# A nanobody interface on a Paenibacillus DUF6171 protein

## The starting design and its pose

The starting design is a 121-residue nanobody (VHH) directed at a DUF6171 family protein from Paenibacillus, or possibly one domain of it. All structures and outcomes here are computed predictions, and none comes from an experiment.

Target: MATPPCRGCPGAMEVTAEQIVRLTDVVRRTPSDCVPDDVYEQRLVRCRECESLLDSHTCRHCGCFVQVRALLKERGCPYPGGSRWAV

Starting design: QVQLVETGGGLVQPGGSLRLSCAASGFDISYSPHGWARQVPGKGLEWVSYIDASDDTIYQDSVKGRFTISRDNAKSTVYLQMNSLKPEDTAVYYCATFRYDYEKGRSELSWGQGTQVTVSS

Co-folded model of the target and the binder:
């Protein structure tokens, strides 16, 4: 992206998968902070099945992109009453 | 109606510090992720930092240990504290917010106008 997409346009712009992927790329540059890929995929499957997932990427409990949070090995699922990720 | 206004940029010598502020209006920032991106001259836009509503943060490798993102929900403001600044940090810095719109059923990205940071002797 050479510039922000549209700074003066009416209304906000839809969040894209590319923007989220670029955030996860930042995290992946420190692999020691990340879970293994199979754990990451398992966490994402649980998020996609969860009623608290908004717009395929935002968890309403942490106000976070699940693609980012699920990658971090020191973070758990914030679901009230117990994690939806298997430890 | 969502507005983001960056302030705090300027000219600073290498090794110096700046604190950028992103004043948000038109929505409650408490439940949104926010980020800072920068455009280095002649380069594309790149993510610098991100904070979620639980205050979990990420940083680009080149700024880890030098930059700190934070927010003050009561003031509707997101900050980027930039320490130990280097000439390669010279860029226009943009605040971004990701707001879920319950009426539209989608997340939306809003950007500020940008603030120039110049690190030079």

Residues are numbered sequentially along each chain, not by an antibody scheme. Those not marked as the target's belong to the binder.

CDR2 lies against the target's Cys62–Phe65 loop and nearby helices, and its aspartates pair with target Arg69 and Arg75. CDR3 forms backbone hydrogen bonds with target Met13 and Val15 and reaches target Leu54 and Asp55. Pro33 of CDR1 rests on target Gly63 and Phe65, while the framework meets the target's N-terminus and its Arg22–Thr30 stretch.

## CDR2 and the base of CDR3

The first variant combines Y50L and L109F. Tyr50 packs against target Leu23 and Phe65 and hydrogen-bonds to the latter's backbone; Leu109 pairs with the backbone of target Met13 and touches target Gln19. Once these swaps are introduced, the binder is predicted to become much weaker, and it has no reliable pose. Losing the tyrosine's ring and hydroxyl could be responsible, as could the extra bulk at 109.

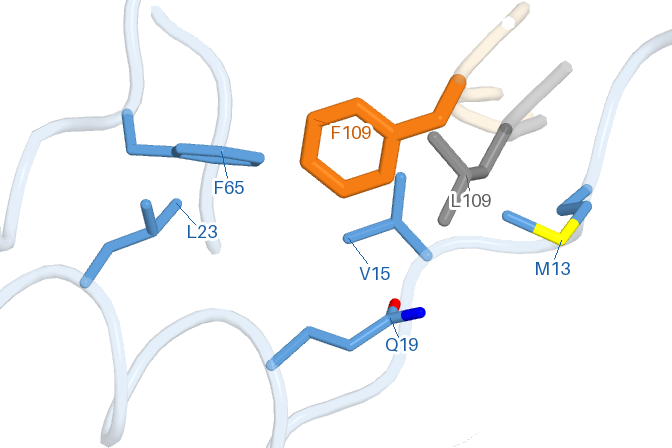
L109F beside target Met13, Val15 and Gln19, with the old side chain gray, the new one orange and target residues blue. In every panel, a dashed line is a polar contact in that particular model; the discussion ignores those that don't recur across predictions.

Y50G removes the same tyrosine side chain, together with D56A, which replaces an aspartate salt-bridged to target Arg69 and Arg75. Of the two designs, the better predicted binder is the starting one. The variant's placement is uncertain. Glycine presumably leaves a gap over target Leu23 and Phe65, although the swaps cannot be judged separately here.

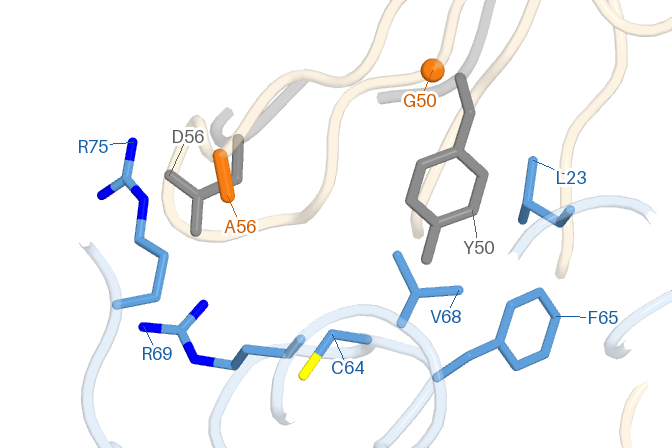
Y50G and D56A with target Leu23, Phe65, Arg69 and Arg75.

Consider I58K with S110A, where Ile58 rests on target Val27 and Val68 and Ser110 only grazes target Ala12. Predicted affinity falls sharply relative to the starting design, and no dependable complex emerges. A charge placed against hydrophobic helix surfaces is the likelier cause.

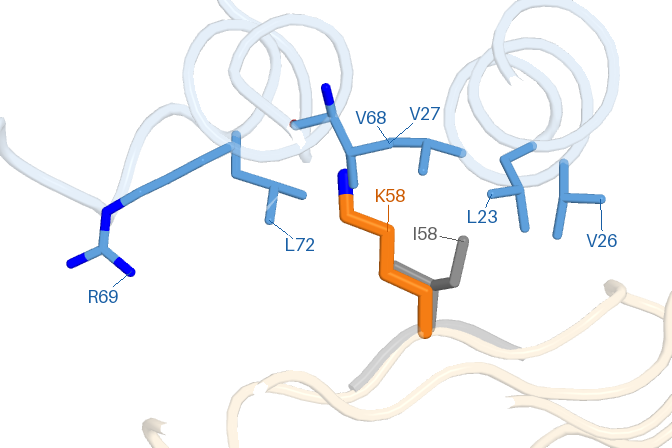
I58K, overlaid on the earlier design's pose, near target Leu23, Val27 and Val68.

D52P replaces an aspartate that touches target Cys64 and pairs with target Arg69, while L109M alters the leucine beside target Met13 and Gln19. According to the prediction, this variant binds worse than the starting design. Its pose is unresolved, perhaps because proline both removes the salt bridge and constrains the CDR2 backbone.

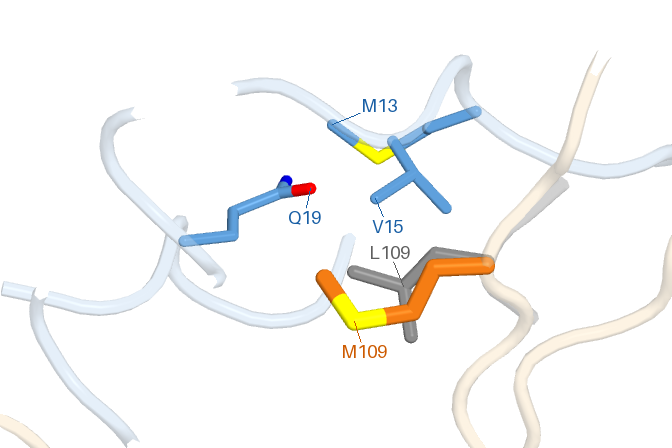
L109M near target Met13, Val15 and Gln19.

## Charged contacts and the helical patch

D56A returns, again removing the salt bridges to target Arg69 and Arg75, now alongside E108Q at a glutamate lying on target Ala12 and Met13. This variant is a stronger predicted binder than the starting design and becomes the best design so far. Ala56 still touches target Arg75, while Gln108 only skims the target. Ser54 trades its backbone bond with target Cys62 for a hydrogen bond to target Arg69, and Arg106 pairs with target Asp55. Neither swap can be credited alone, but the Asp56 salt bridges appear dispensable, which points to Y50G as the earlier liability.

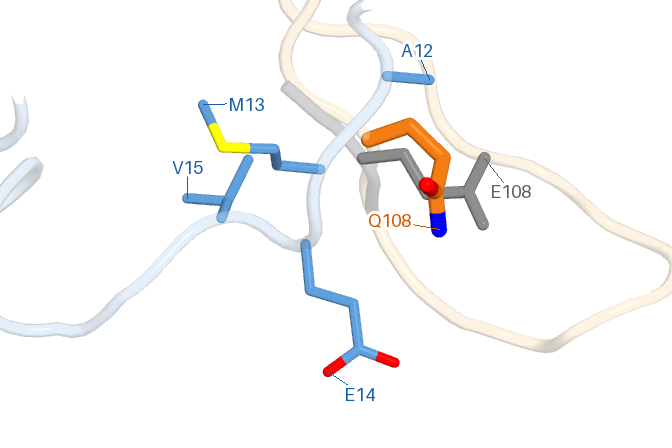
E108Q alongside target Ala12, Met13, Glu14 and Val15.

S107T adds a methyl group to a serine that packs on target Val15 and hydrogen-bonds to target Val15, Asp55 and Thr58. With it, the binder is predicted to be neither tighter nor weaker, so the swap is not kept. Thr107 retains those bonds and also reaches target His57, apparently to little effect in this design.

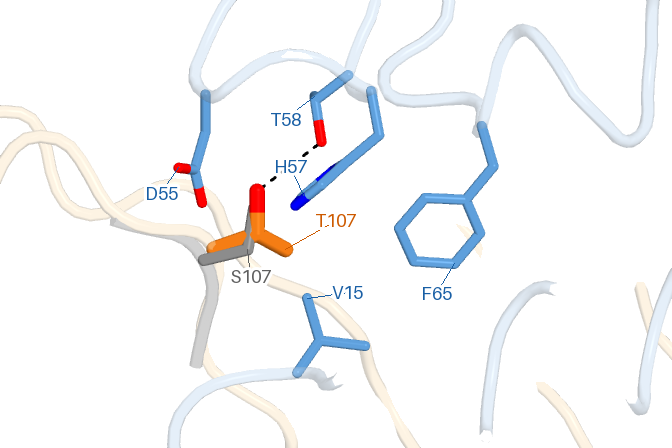
S107T among target Val15, Asp55, His57 and Thr58.

I58L reshapes an isoleucine that now contacts target Leu23, Val26, Val27, Val68 and Leu72. Between this variant and the best design so far, the prediction favors the latter. Leu58 keeps only target Val26 and Val27, suggesting that branching matters here as well as hydrophobicity.

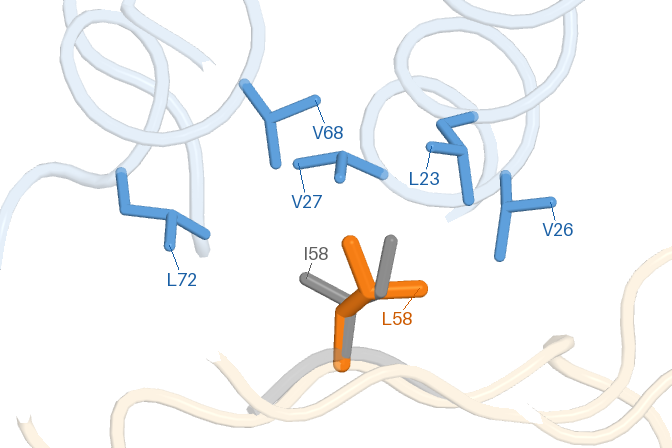
I58L facing target Leu23, Val26, Val27, Val68 and Leu72.

Take I58V, at the same patch, with G105P, at a glycine in faint contact with target Asp55. Predicted affinity is essentially unchanged, and neither swap is kept. Val58 also holds only target Val26 and Val27, and Pro105 makes no lasting contact. Tyr50, however, gains target Val68, while Arg106 loses its salt bridge and Ser107 its backbone bond to target Val15. Valine may be tolerated because it shares isoleucine's β-branch, though G105P could mask a cost.

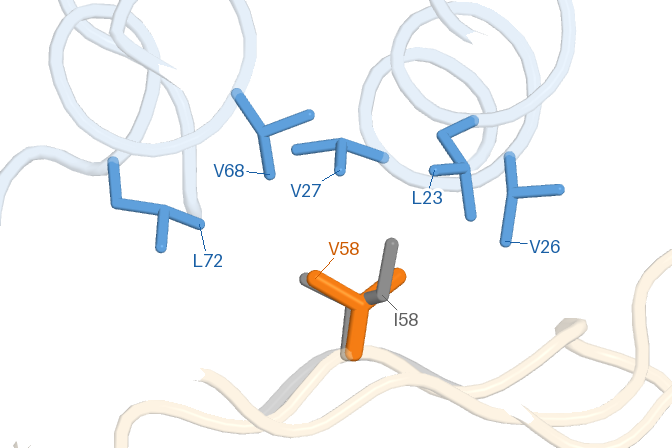
I58V facing target Leu23, Val26, Val27, Val68 and Leu72.

## CDR1 and the CDR3 backbone pairing

P33A replaces the CDR1 proline that sits on target Gly63. The prediction has this variant binding far better than the best design so far, which it replaces. Ala33 hardly reaches target Gly63, Ser54 loses its bond to target Arg69, and Phe98 loses contact with target Val15. These contacts do not explain the gain; relief of crowding or backbone strain is one possibility.

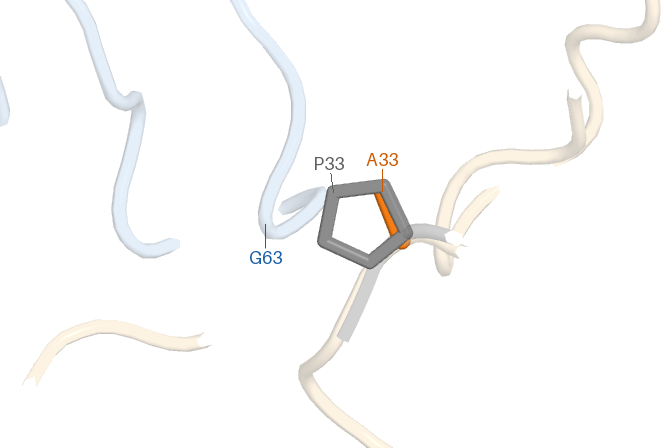
P33A next to target Gly63.

L109I changes a residue whose steady contact is now just its backbone bond to target Met13. The variant is about equal to the best design so far in predicted binding and is set aside. Ile109 keeps the bond and packs against target Met13, Val15 and Gln19, so added contact need not bring an advantage.

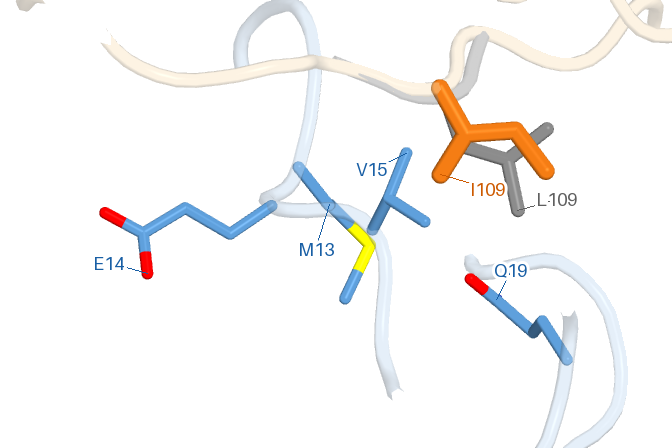
L109I beside target Met13, Val15 and Gln19.

S107T is tried again, now with Ala33 present and the serine still bonded to target Val15, Asp55 and Thr58. Once it is introduced, the binder becomes tighter in the prediction, and the swap is carried forward. Threonine again preserves the bonds and adds target His57, while Tyr94 loses contact with target Pro4. The local change matches the earlier attempt, so the benefit may depend on P33A.

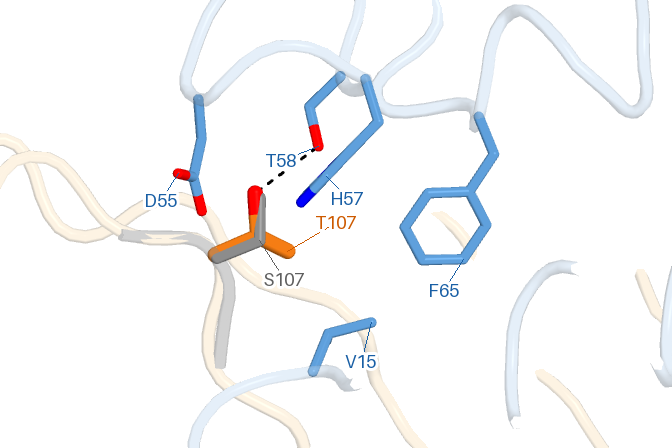
S107T among target Val15, Asp55, His57 and Thr58.

Q108E restores glutamate at a position touching target Ala12, and L109V shortens the residue paired with target Met13. Compared with the best design so far, the variant is the better predicted binder, and both swaps are kept. Glu108 packs on target Ala12 and Met13, and Val109 retains the backbone bond. Thr107 gains target Phe65, Trp47 bonds to the backbone of target Gln19, and Asp61 pairs with target Arg29, while Arg106 leaves target Asp55. Valine's preference for an extended backbone may suit this pairing, but isoleucine shares it and brought no gain, and Q108E may contribute.

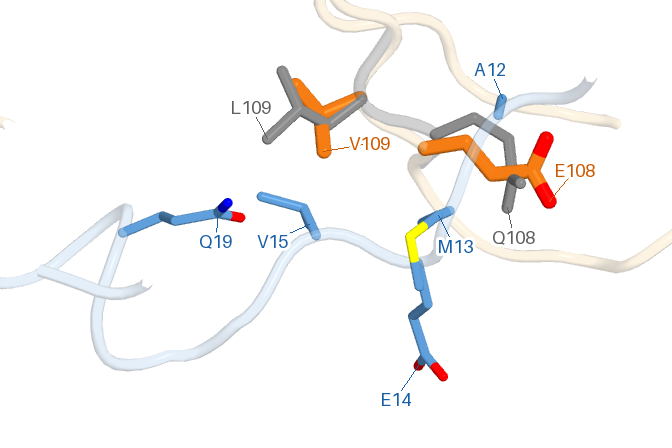
Q108E and L109V along target Ala12, Met13, Glu14 and Val15.

## CDR2 and CDR3 around the target's loops

Consider S54N with Y59F. Ser54 lies loosely near target Cys62, Arg69 and Pro78, and Tyr59 just brushes target Val26. Predicted affinity is neither raised nor lowered appreciably, and the swaps are dropped. Asn54 packs against those neighbors and hydrogen-bonds to target Arg69, while Phe59 stays marginal. A bond at the rim may gain little over bonding to water.

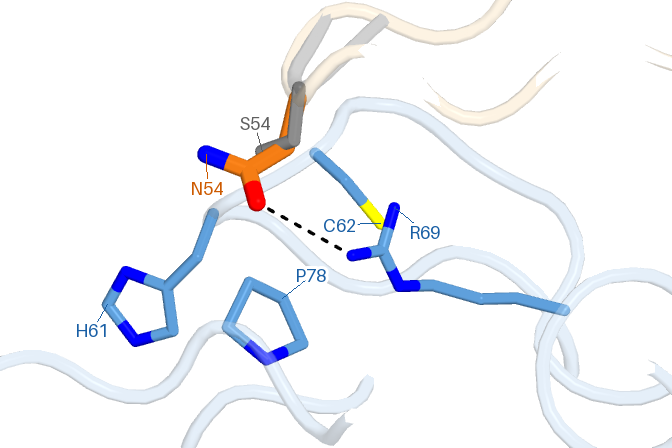
S54N near target His61, Cys62, Arg69 and Pro78.

S54G strips that loosely held serine, and T107L replaces the threonine nestled among target Val15, Asp55, His57, Thr58 and Phe65. According to the prediction, the variant binds far worse than the best design so far. It lacks a credible pose. Leucine is larger and has no hydroxyl for target Thr58, a plausible cause, although glycine could also loosen CDR2.

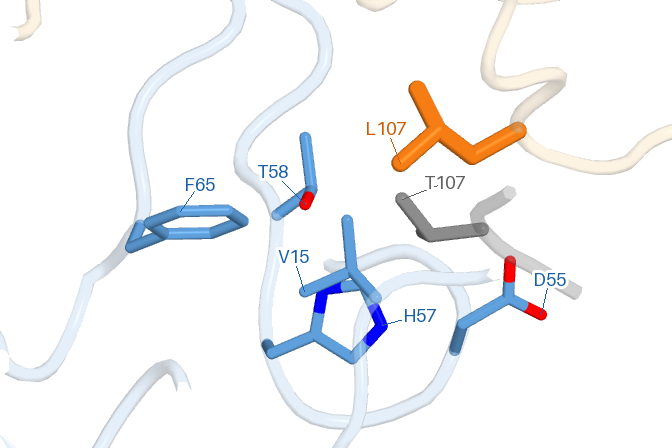
T107L among target Val15, His57, Thr58 and Phe65.

F98N replaces a ring packed on target Val15 and Phe65, and S110P a serine at the edge of target Ala12. This variant is a much weaker predicted binder than the best design so far. Asn98 still meets target Phe65 and bonds to the backbone of target Gly63, but loses target Val15. Pro110 remains peripheral, and Leu45 and Trp47 part from target Met1. Reduced hydrophobic cover, a proline distorting the base of CDR3, or both could account for this.

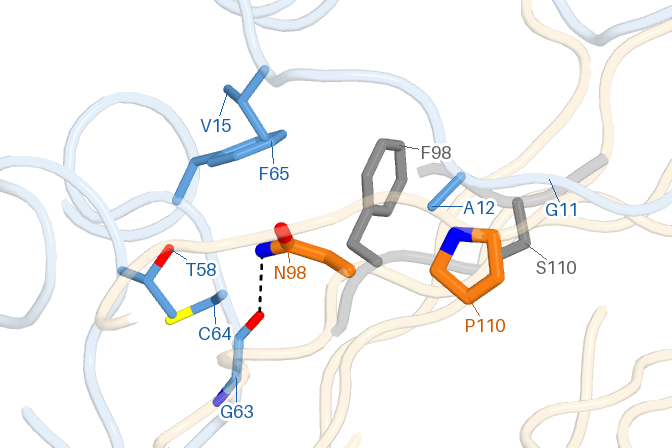
F98N and S110P with target Ala12, Val15, Gly63 and Phe65.

Y100W enlarges the tyrosine lying on target Leu54 and Asp55, and V109H puts a polar ring at the position paired with target Met13. With both introduced, the binder is expected to be far weaker, and its position on the target is uncertain. Either larger side chain might crowd its site.

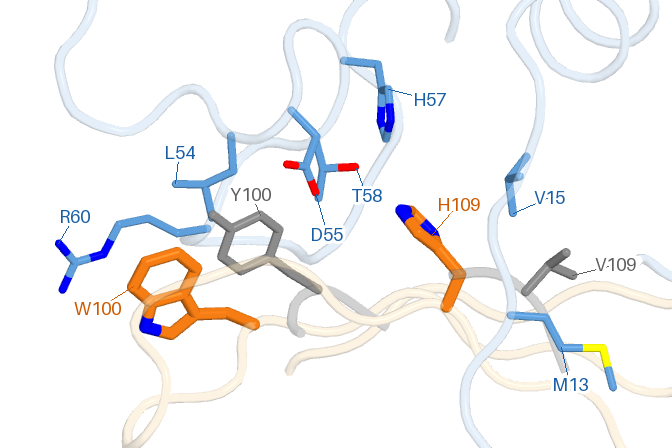
Y100W and V109H with target Met13, Val15, Leu54 and Asp55.

D52Y replaces the aspartate that touches target Cys62 and Cys64 and pairs with target Arg69, while I58S shrinks the isoleucine on the helical patch. Of the two designs, the best so far is the better predicted binder by a wide margin. The variant has no trustworthy pose, plausibly because it gives up a salt bridge and hydrophobic packing together.

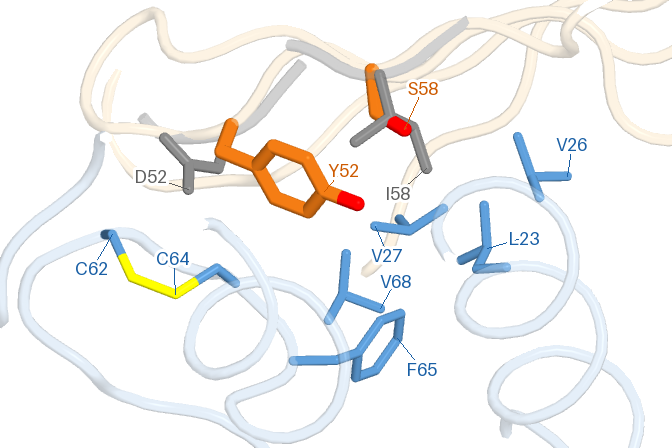
D52Y and I58S, overlaid on the earlier design's pose, near target Val27, Cys62, Cys64 and Val68.

Take Y59A, which removes a ring that scarcely meets target Val26. Predicted affinity stays about level, and the tyrosine is retained. Ala59 makes the same faint contact, so the ring probably adds little to the interface.

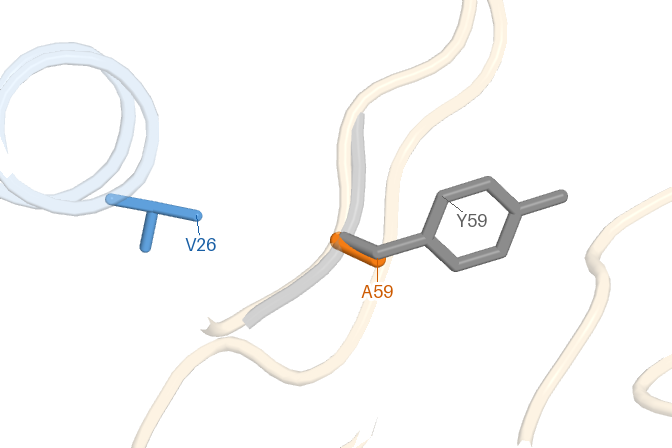
Y59A next to target Val26.

Y100L, on its own, replaces the ring resting on target Leu54 and Asp55. The prediction has this variant binding far worse than the best design so far. Leu100 keeps target Leu54 but exchanges target Asp55 for Thr58, while Asp52 loses target Cys62 and Thr107 loses target Phe65. New contacts at Ser54 and Val109 apparently do not compensate. The tyrosine's flat shape or its hydroxyl may help seat CDR3.

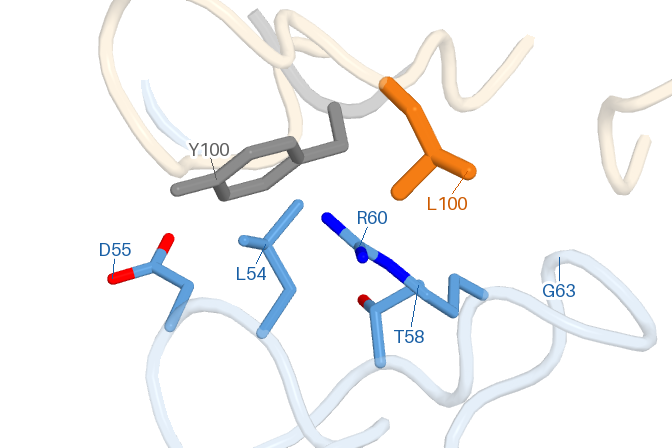
Y100L near target Leu54, Asp55 and Thr58.

## The complete interface

The best design overall carries P33A, D56A, S107T and L109V, with position 108 back at glutamate. It is predicted to bind far better than the starting design, and its interface is modelled with confidence.

Final design: QVQLVETGGGLVQPGGSLRLSCAASGFDISYSAHGWARQVPGKGLEWVSYIDASDATIYQDSVKGRFTISRDNAKSTVYLQMNSLKPEDTAVYYCATFRYDYEKGRTEVSWGQGTQVTVSS

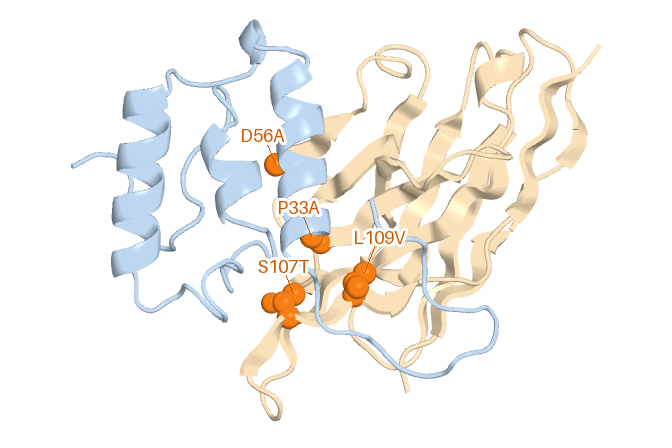
The whole final complex, with the target pale blue, the binder pale orange and the side chains that differ from the start shown as orange spheres.

The predictions favor a binder that covers the target's hydrophobic surfaces with closely fitting side chains: Ile58 on the helical patch around target Val27 and Val68, Tyr50 and Phe98 on target Phe65, and Tyr100 on target Leu54 and Asp55. Single swaps support Ile58 and Tyr100, whereas the case for Tyr50 and Phe98 rests on paired swaps, as does that for the salt bridge from Asp52 to target Arg69.

Small residues are favored elsewhere. Alanine at 33 gives the largest predicted gain, and alanine serves at 56 even beside the target's arginines. Along target Met13–Val15, the preferred CDR3 keeps its backbone pairing, with threonine at 107 (helpful once Ala33 is present) and a modest aliphatic residue at 109. Position 59 appears permissive, and 54 accepts asparagine.

The predictions argue against leucine at 58 or 100. With less certainty, they also disfavor charged or polar residues at 58, loss of the rings at 50 and 98, replacement of Asp52, and bulky side chains at 107 or rings at 109. Throughout, added contacts alone are a poor guide to predicted affinity.